# Reading a nanobody interface on the exonuclease VII small subunit

## The surface and the starting template

The surface covered here is a mostly helical face with a flexible N-terminal end. It is studded with lysines, and between them lie glutamines and small nonpolar patches. It belongs to the small subunit of exodeoxyribonuclease 7, a bacterial enzyme that degrades single-stranded DNA. The binder is a nanobody, and both chains are numbered straight through from their first residue.

Target, exodeoxyribonuclease 7 small subunit (possibly one domain of it): MAKTFEEMMQQLESIVKALDDEQVSLEKSIELYEQGVKLSQACQVKLTEAEEKITKLNSTEETTNE

Starting nanobody: QVQLVEYGGGSVQAGGYLRLSCVASGSTSSIDDMGWYRQAPGKERELVASILSLGVTNYADSVKGRFTISRDNAKNTVYLQMNSLKPEDTAVYYCAAELDLLLNEFYWGQGTQVTVSS

Folding the sequences together gives this model.
């Protein structure tokens, strides 16, 4: 079972909040940013997969919305 | 390959506490994300808490203020301190680990039962 898009978004929000903390060091901020980039790239993969599925549905059979 | 083993499940009365732990073993020394999921009968598995290797935590709204997740990166171990337990916390609790956030591939433990009696 893989992490859902919603869980990834929640983790991204938590990273952004951690980056916004005035107590965070420069070194920690760089490390947090790097984790955020990984997670953002994983989110992009999920979005691309969803777009491909929608494109296939539209090209092979009509959906209820046209 | 990574194996996860959960410890600390059991039965307690409402208002009680339990501490879960999960040890990861295998071929890697770093794990980007560790966490706990739970599944009650007839419900979908849901996130309880997660903690990134840098210490960033995320909690389900239903457990905020009652549960605390922590991890020991040197031991590849994640802990869940569960306080003020309620009957609705009754579920099988699963440890999960993701080695690299980019790959979105999870390893799962077999689960440990937590039962909270009123």
């Amino acid at each position: 079972m893989a992490k859902t898009f919603e869980e990834m978004m929640q983790q991204l929000e938590s990273i952004v909040k951690a980056l916004d903390d005035e107590q965070v060091s420069l070194e920690k901020s760089i490390e947090l940013y790097e984790q955020g980039v990984k997670l953002s790239q994983a989110c992009q993969v999920k979005l691309t997969e969803a777009e491909e599925k929608i494109t296939k549905l539209n090209s092979t059979e009509e959906t209820t919305n046209e | 390959q990574v194996q996860l083993v959960e410890y600390g499940g059991g039965s307690v009365q409402a208002g009680g506490y339990l501490r879960l732990s999960c040890v990861a073993s295998g071929s890697t020394s770093s794990i980007d994300d560790m966490g706990w999921y739970r599944q009650a009968p007839g419900k979908e598995r849901e996130l309880v808490a997660s903690i990134l290797s840098l210490g960033v935590t995320n909690y389900a709204d239903s457990v905020k203020g009652r549960f605390t997740i922590s991890r020991d990166n040197a031991k590849n171990t994640v802990y869940l301190q569960m306080n003020s337990l309620k009957p609705e916390d009754t579920a099988v609790y699963y440890c999960a680990a993701e080695l690299d956030l980019l790959l979105n591939e999870f390893y799962w433990g077999q689960g440990t039962q937590v039962t909270v009696s009123s």

On the target, the contact surface ran from M1, A2 and K3 in the loop through helical residues between E7 and A18, then along helical residues between K28 and K46. The nanobody met it with all three CDRs and some framework. In CDR1, D32 formed a salt bridge with the target's K38, while D33 formed one with K3 and a hydrogen bond to Q11. In CDR2, L52 and V56 packed against I15, and L54 covered E31, L32 and Q35. In CDR3, L101 lay on Q35 and K38, F106 lay on K3, and N104 packed on M8 and hydrogen-bonded to the backbone of K3.

All structures and changes in binding described here were computed, not measured, so whether any of these proteins binds is unknown. Each mutant was compared with the template, meaning the best design up to that point.

## S53K/L101Y

The first mutant changed CDR2 and CDR3 together. In the template, S53 hydrogen-bonded to the target's Q35, and L101 packed on Q35 and K38. Predicted affinity was far lower. Neither K53 nor Y101 was placed with confidence, so the contacts cannot explain the drop or divide it between the two replacements. The template stayed as it was.

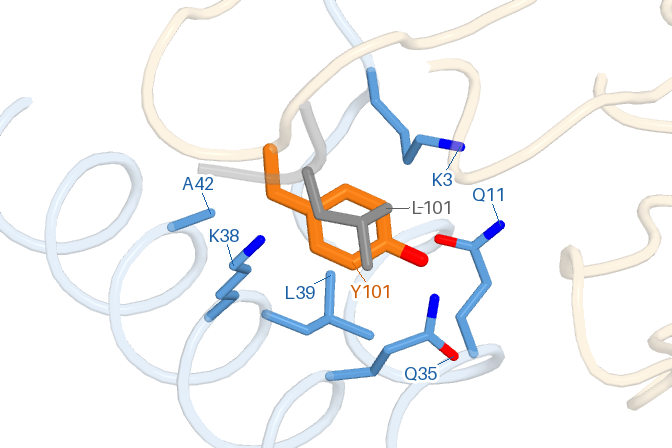
Close-up of L101Y, with the old side chain in gray, the new one in orange and target residues, including Q35, K38 and L39, in blue. Only one of the repeated predictions is pictured each time, with dashes for its possible hydrogen bonds; the text counts only contacts that most of the models share.

## D33E/N58I

The next mutant lengthened an acid in CDR1 and put a nonpolar side chain in CDR2. D33 held K3 by a salt bridge and Q11 by a hydrogen bond; N58 hydrogen-bonded to Q10. The model gave this pair a higher predicted affinity, and both replacements entered the template. E33 kept both of its polar contacts and also packed on K3, while I58 exchanged its hydrogen bond for packing on Q10 and Q11. Nearby, S50 now hydrogen-bonded to Q11, L101 reached L39 and N104 reached A2. A likely reason is that the longer acid and the larger nonpolar side chain covered more of the target, though their shares are unknown.

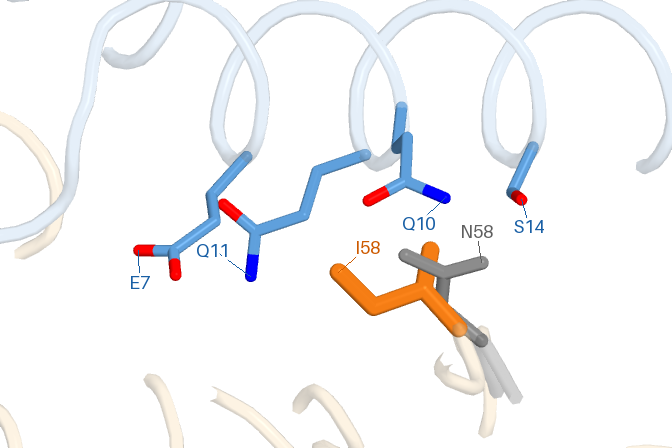
Close-up of N58I, with the target's E7, Q10, Q11 and S14 drawn.

## Y59H/F106D

Here Y59 in CDR2, which only grazed Q10, became histidine, and F106 in CDR3, which packed on K3, became aspartate. Predicted affinity fell far below the template's, which was retained. H59 had no steady contact. D106 turned to M1, packing on it and hydrogen-bonding to its backbone, but the packing on K3 was gone. So were the E98 salt bridge with K3 and R45's packing on M1. Swapping a large aromatic for a small charged group probably cost packing at this end, although Y59H may have contributed.

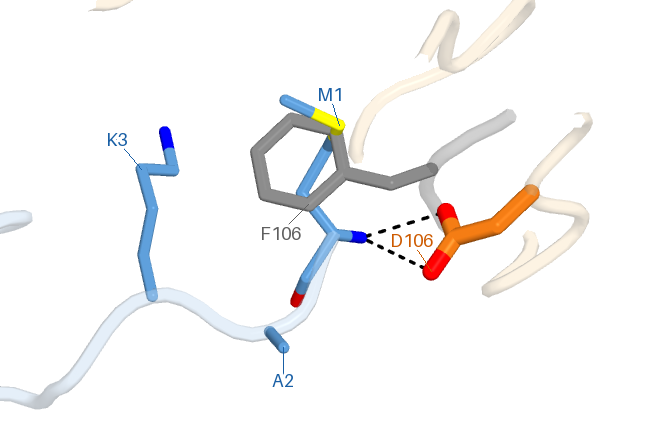
Close-up of F106D, with the target's M1, A2 and K3 drawn.

## D32E/L102R

This mutant lengthened another CDR1 acid and replaced a CDR3 leucine with arginine. D32 formed a salt bridge with K38, and L102 packed on K38 and Q41. Predicted affinity was higher, so both replacements were carried forward. E32 kept the salt bridge and added packing on K38. R102 packed on the same two residues as the leucine, despite sharing K38's positive charge, while D100 lost its own salt bridge with K38. The extra length of E32 may have helped, but the contribution of R102 was not isolated.

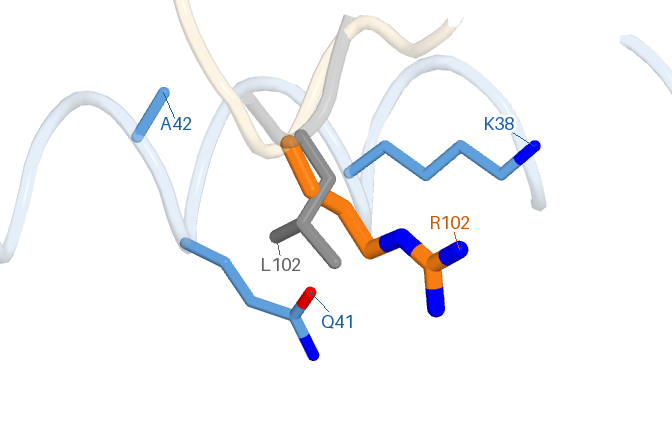
Close-up of L102R, with the target's K38, Q41 and A42 drawn.

## L101V/N104D

Two CDR3 residues changed at once. L101 packed on Q35, K38 and L39; N104 packed on A2, K3 and M8 and hydrogen-bonded to the backbone of K3. The prediction was a far lower affinity, and the template did not change. The whole pose shifted. V101 now touched M8, K38, L39 and A42, while D104 was left merely close to A2. E32 and E33 lost their packing on K38 and K3. The smaller valine and the loss of N104's contacts are both plausible causes, and this mutant cannot separate them.

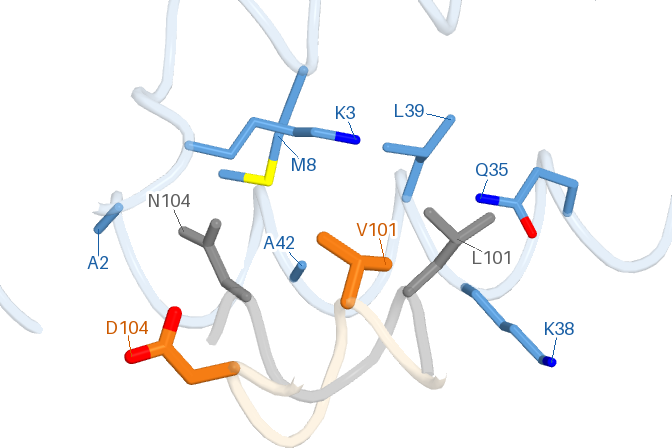
Close-up of L101V and N104D, with the target's A2, K3, M8, Q35, K38, L39 and A42 drawn.

## L54T/F106L

Next, L54 in CDR2, which packed on E31, L32 and Q35, became threonine, and F106 in CDR3, which packed on K3, became leucine. The outcome was a higher predicted affinity, and the template took on both replacements. T54 kept the leucine's packing and added a hydrogen bond to Q35, along with one from its own backbone to K28. L106 still packed on K3. The likeliest gain is the polar match between threonine and Q35, but F106L could also have played a part.

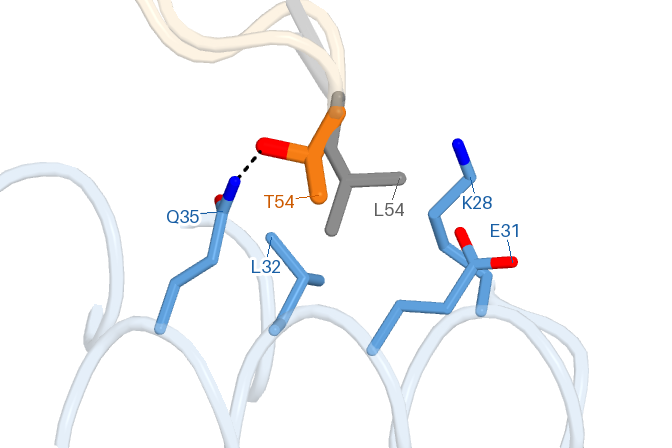
Close-up of L54T, with the target's K28, E31, L32 and Q35 drawn.

## T54V/N104R

The new T54 became valine, and N104, still touching A2, K3 and M8, became arginine. The model put this mutant's affinity far lower, so the template stood. V54 kept the packing and the backbone hydrogen bond to K28 but not the bond to Q35. R104 swung away from the N-terminal end to pack on A42 and form a salt bridge with E49, close to the like-charged K46. Repulsion from K46 and the loss of asparagine's contacts may both have counted, with T54V also in play.

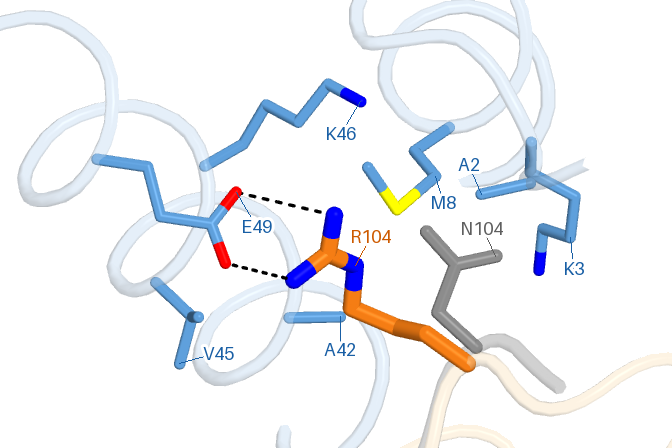
Close-up of N104R, with the target's A2, K3, M8, A42, V45, K46 and E49 drawn.

## E98D/N104W

This CDR3 mutant shortened E98, which formed a salt bridge with K3, and replaced N104 with a large aromatic. It came out with far lower predicted affinity and was set aside. D98 kept its salt bridge. W104 kept the hydrogen bond to the backbone of K3 and packed on M8, A42 and K46, but gave up A2 and the packing on K3. These contacts do not account for so large a drop; the bulk of tryptophan is one possible cause.

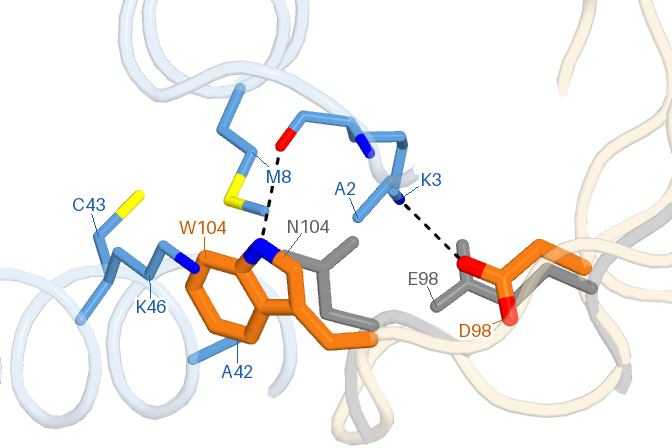
Close-up of N104W and E98D, with the target's A2, K3, M8, A42, C43 and K46 drawn.

## T54R/R102W

T54, with its packing on E31, L32 and Q35 and its hydrogen bonds to K28 and Q35, became arginine. R102, packed on K38 and Q41, became tryptophan. Far lower predicted affinity followed, and neither replacement was kept. R54 formed a salt bridge with E31 but lost L32 and the hydrogen bond to Q35. W102 lost Q41, although D100 regained its salt bridge with K38. Perhaps a positive charge suited the neighborhood of K28 poorly, but the tryptophan is an equally open suspect.

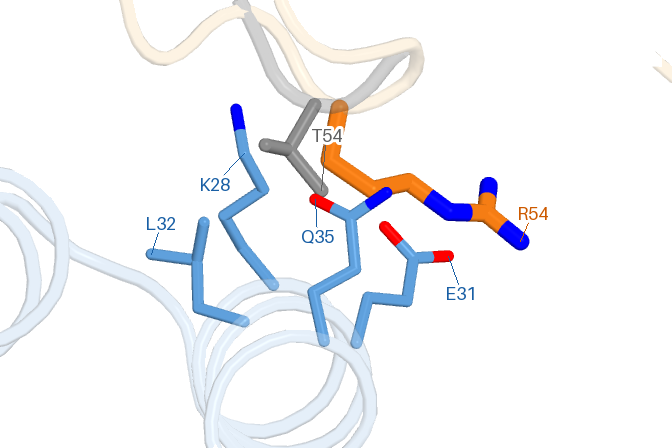
Close-up of T54R, with the target's K28, E31, L32 and Q35 drawn.

## I58V/Y59N

Both changes fell in CDR2. I58 packed on Q10 and Q11, and the backbone of Y59 hydrogen-bonded to Q10. Predicted affinity was about the same, so the template was left alone. V58 packed on the same two glutamines, as expected of another branched nonpolar side chain. N59 had no steady contact, which suggests that the lost backbone bond mattered little here.

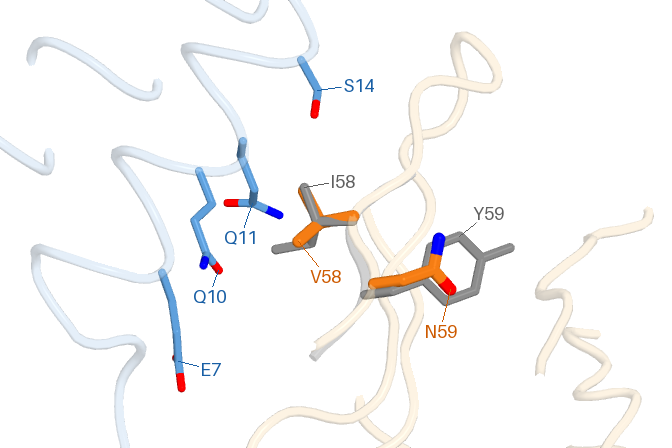
Close-up of I58V and Y59N, with the target's E7, Q10, Q11 and S14 drawn.

## S50I/R102N

In this mutant S50 in CDR2, hydrogen-bonded to Q11, became isoleucine, and R102 in CDR3 became asparagine. Affinity was predicted to be far lower, and the template held. I50 was only near Q11, and N102 reached K38 but not Q41. Y37's hydrogen bond to E7 and L47's packing there also disappeared. Isoleucine cannot replace serine's hydrogen bond, and asparagine is shorter than arginine; either could have contributed.

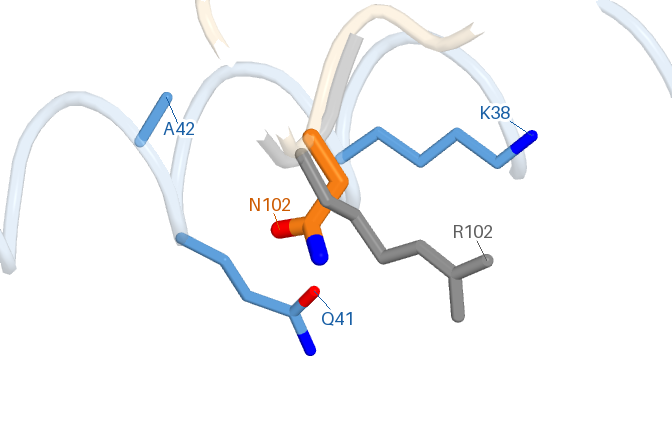
Close-up of R102N, with the target's K38, Q41 and A42 drawn.

## E33S/S53T

E33, which packed on K3, formed a salt bridge with it and hydrogen-bonded to Q11, became serine; S53, hydrogen-bonded to Q35, became threonine. The model saw essentially no change in affinity, and the template was kept. S33 was only near Q11, while T53 preserved the hydrogen bond to Q35. E98, already in a salt bridge with K3, now packed on it too, which may have offset part of the loss at position 33.

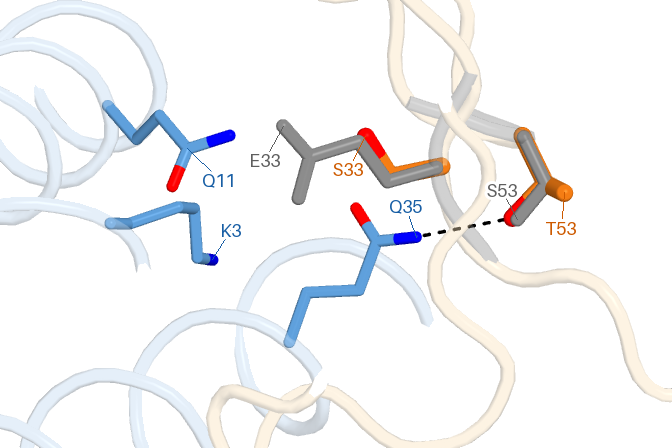
Close-up of E33S and S53T, with the target's K3, Q11 and Q35 drawn.

## E33V/I58N

E33 was replaced again, this time by valine, and I58, packed on Q10 and Q11, became asparagine. Predicted affinity was lower, and the template survived. V33 lost the salt bridge and the hydrogen bond. N58 sat near E7, Q10, Q11 and S14 without firm contact, and L101 no longer packed on L39. Loss of charge at one site and of nonpolar packing at the other both fit the result.

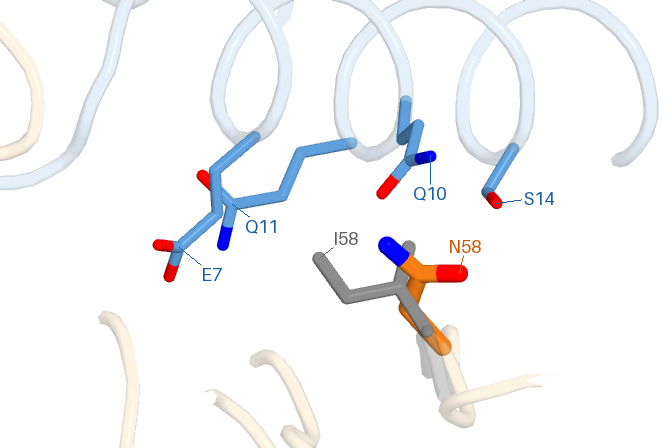
Close-up of I58N, with the target's E7, Q10, Q11 and S14 drawn.

## E33S/R102H

Serine returned at position 33, now alongside histidine in place of R102. This combination was predicted to have lower affinity, leaving the template in place. S33 again lost its hold on K3. H102 packed on K38 but not Q41, and V56 lost I15. Because E33S had appeared without a penalty beside S53T, the shorter histidine is a reasonable suspect, though not an isolated one.

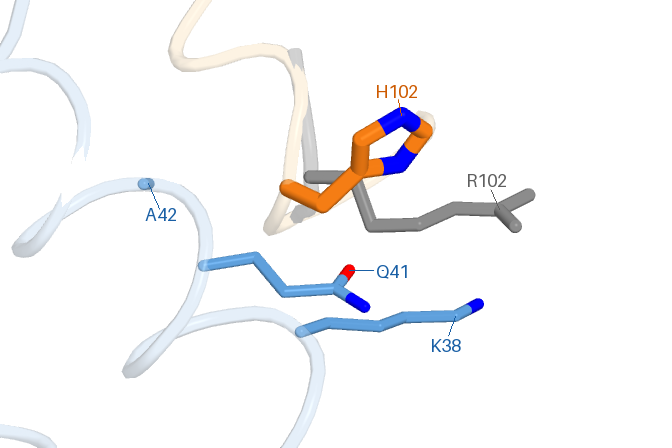
Close-up of R102H, with the target's K38, Q41 and A42 drawn.

## S53G/N104D

S53 lost its side chain to glycine, and N104 was again replaced by aspartate. Far lower predicted affinity was the result, and the template remained. G53 could no longer offer a side-chain hydrogen bond to Q35. D104 kept the bond to the backbone of K3 and gained a salt bridge with K46, yet its packing on K3 and M8 was lost. The new charge pair evidently did not compensate for the combined losses.

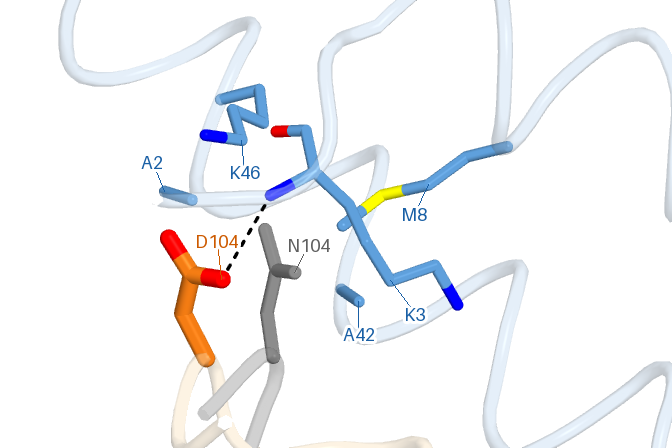
Close-up of N104D, with the target's A2, K3, M8, A42 and K46 drawn.

## S53P/L106Y

Proline replaced S53, and tyrosine replaced L106, which packed on K3. The predicted affinity dropped far below the template's, which went unaltered. P53 lost the hydrogen bond to Q35, as its nonpolar side chain would suggest. Y106 still packed on K3, so the contacts show no clear fault there, and its share of the drop is uncertain.

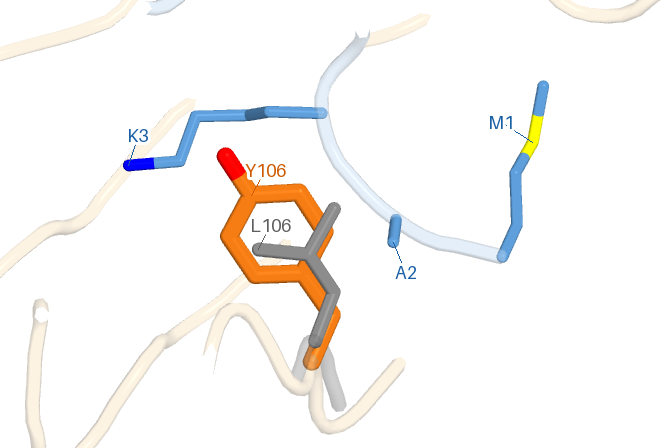
Close-up of L106Y, with the target's M1, A2 and K3 drawn.

## D100Y/N104Y

Two CDR3 residues became tyrosine: D100, which was merely near K38, and N104, with its contacts to A2, K3 and M8. Again the prediction was far lower affinity, and the template persisted. Y100 had no steady contact, and Y104 was left only near A2. Since D100 had contributed little contact, the loss around N104 is the more likely cause, though the mutant does not prove it.

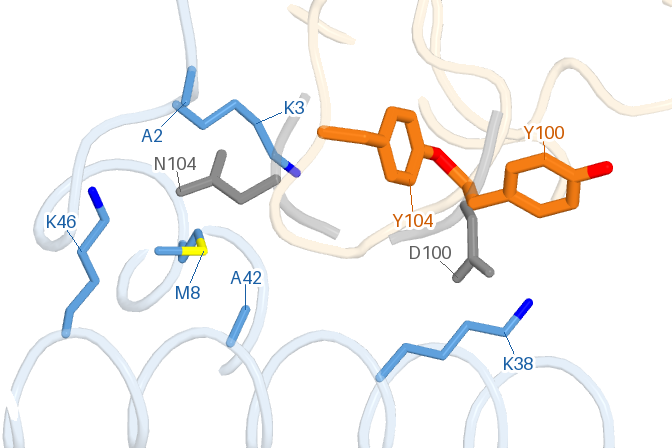
Close-up of N104Y and D100Y, with the target's A2, K3, M8, K38, A42 and K46 drawn.

## T54L/R102V

This mutant restored the original leucine at position 54 and put valine at position 102. Predicted affinity was lower, and the template was unchanged. L54 packed on E31, L32 and Q35 but lost the hydrogen bonds to Q35 and K28. V102 still packed on K38 and Q41, and D100 regained its salt bridge with K38. Leucine's inability to hydrogen-bond through its side chain offers a partial explanation.

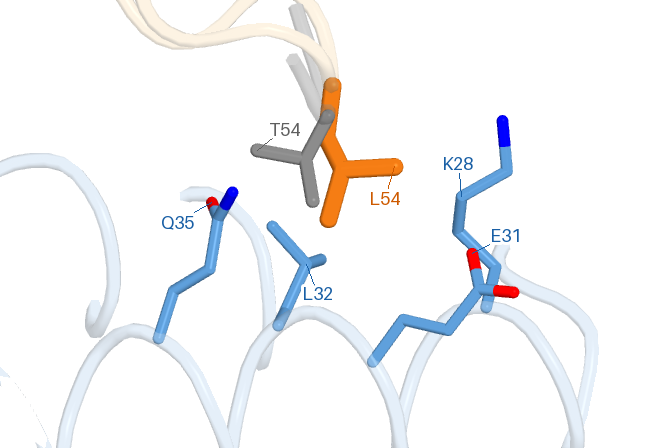
Close-up of T54L, with the target's K28, E31, L32 and Q35 drawn.

## T54L/I58N

Leucine at position 54 was tried once more, now with asparagine in place of I58. The pair had lower predicted affinity and was not adopted. L54 again lacked the hydrogen bonds to K28 and Q35, and N58 only hovered near Q10, Q11 and S14. Weaker polar matching at one site and weaker packing at the other are both consistent with the drop.

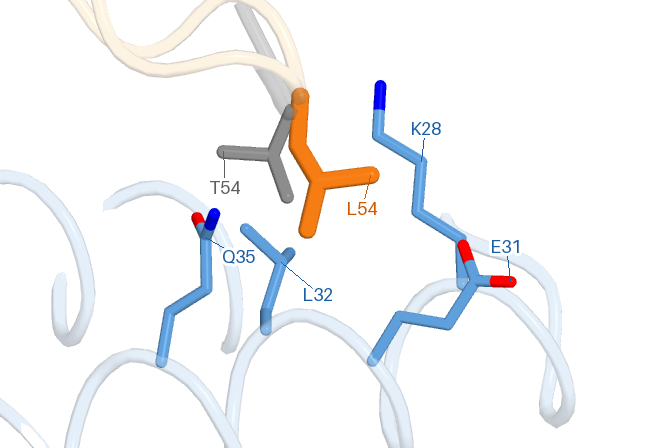
Close-up of T54L, with the target's K28, E31, L32 and Q35 drawn.

## The best design

The best design was the template formed at L54T/F106L. Relative to the starting nanobody it carried D32E, D33E, L54T, N58I, L102R and F106L, and its predicted affinity was far higher.

Final nanobody: QVQLVEYGGGSVQAGGYLRLSCVASGSTSSIEEMGWYRQAPGKERELVASILSTGVTIYADSVKGRFTISRDNAKNTVYLQMNSLKPEDTAVYYCAAELDLRLNELYWGQGTQVTVSS

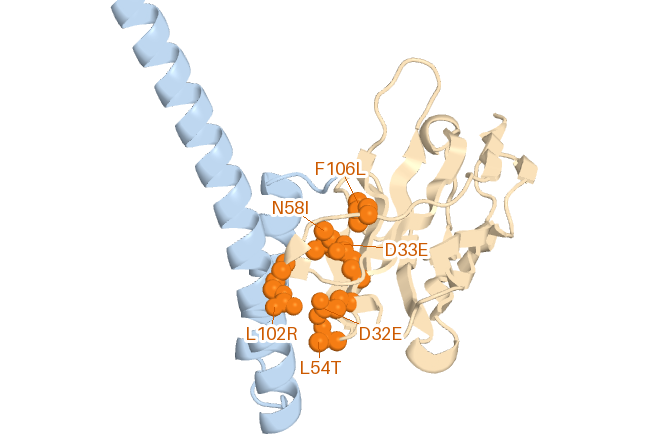
The whole final complex, with the target pale blue, the binder pale orange and the side chains that differ from the start shown as orange spheres.

## What this target wants from a binder

The predictions favor acids facing the target's lysines. Glutamate at position 32 met K38, and glutamate at 33 met K3, though serine at 33 was tolerated once. In CDR2 they favor a small hydroxyl side chain at 53, threonine at 54 and a branched nonpolar side chain at 58. Serine at 50 also looks worth keeping, on the evidence of one paired mutant.

In CDR3, the predictions favor asparagine at 104 most consistently: aspartate, arginine, tryptophan and tyrosine all accompanied large drops, though always with a second replacement. They also favor leucine at 101 and 106, and arginine at 102, where every later substitute came with a loss.

What to avoid follows from the same evidence. Lysine, glycine or proline at 53, asparagine at 58 and aspartate or tyrosine at 106 all coincided with lower predicted affinity. A new salt bridge was no guarantee of improvement if established contacts were lost. Since every mutant carried two replacements, these preferences are best treated as hypotheses to test one residue at a time.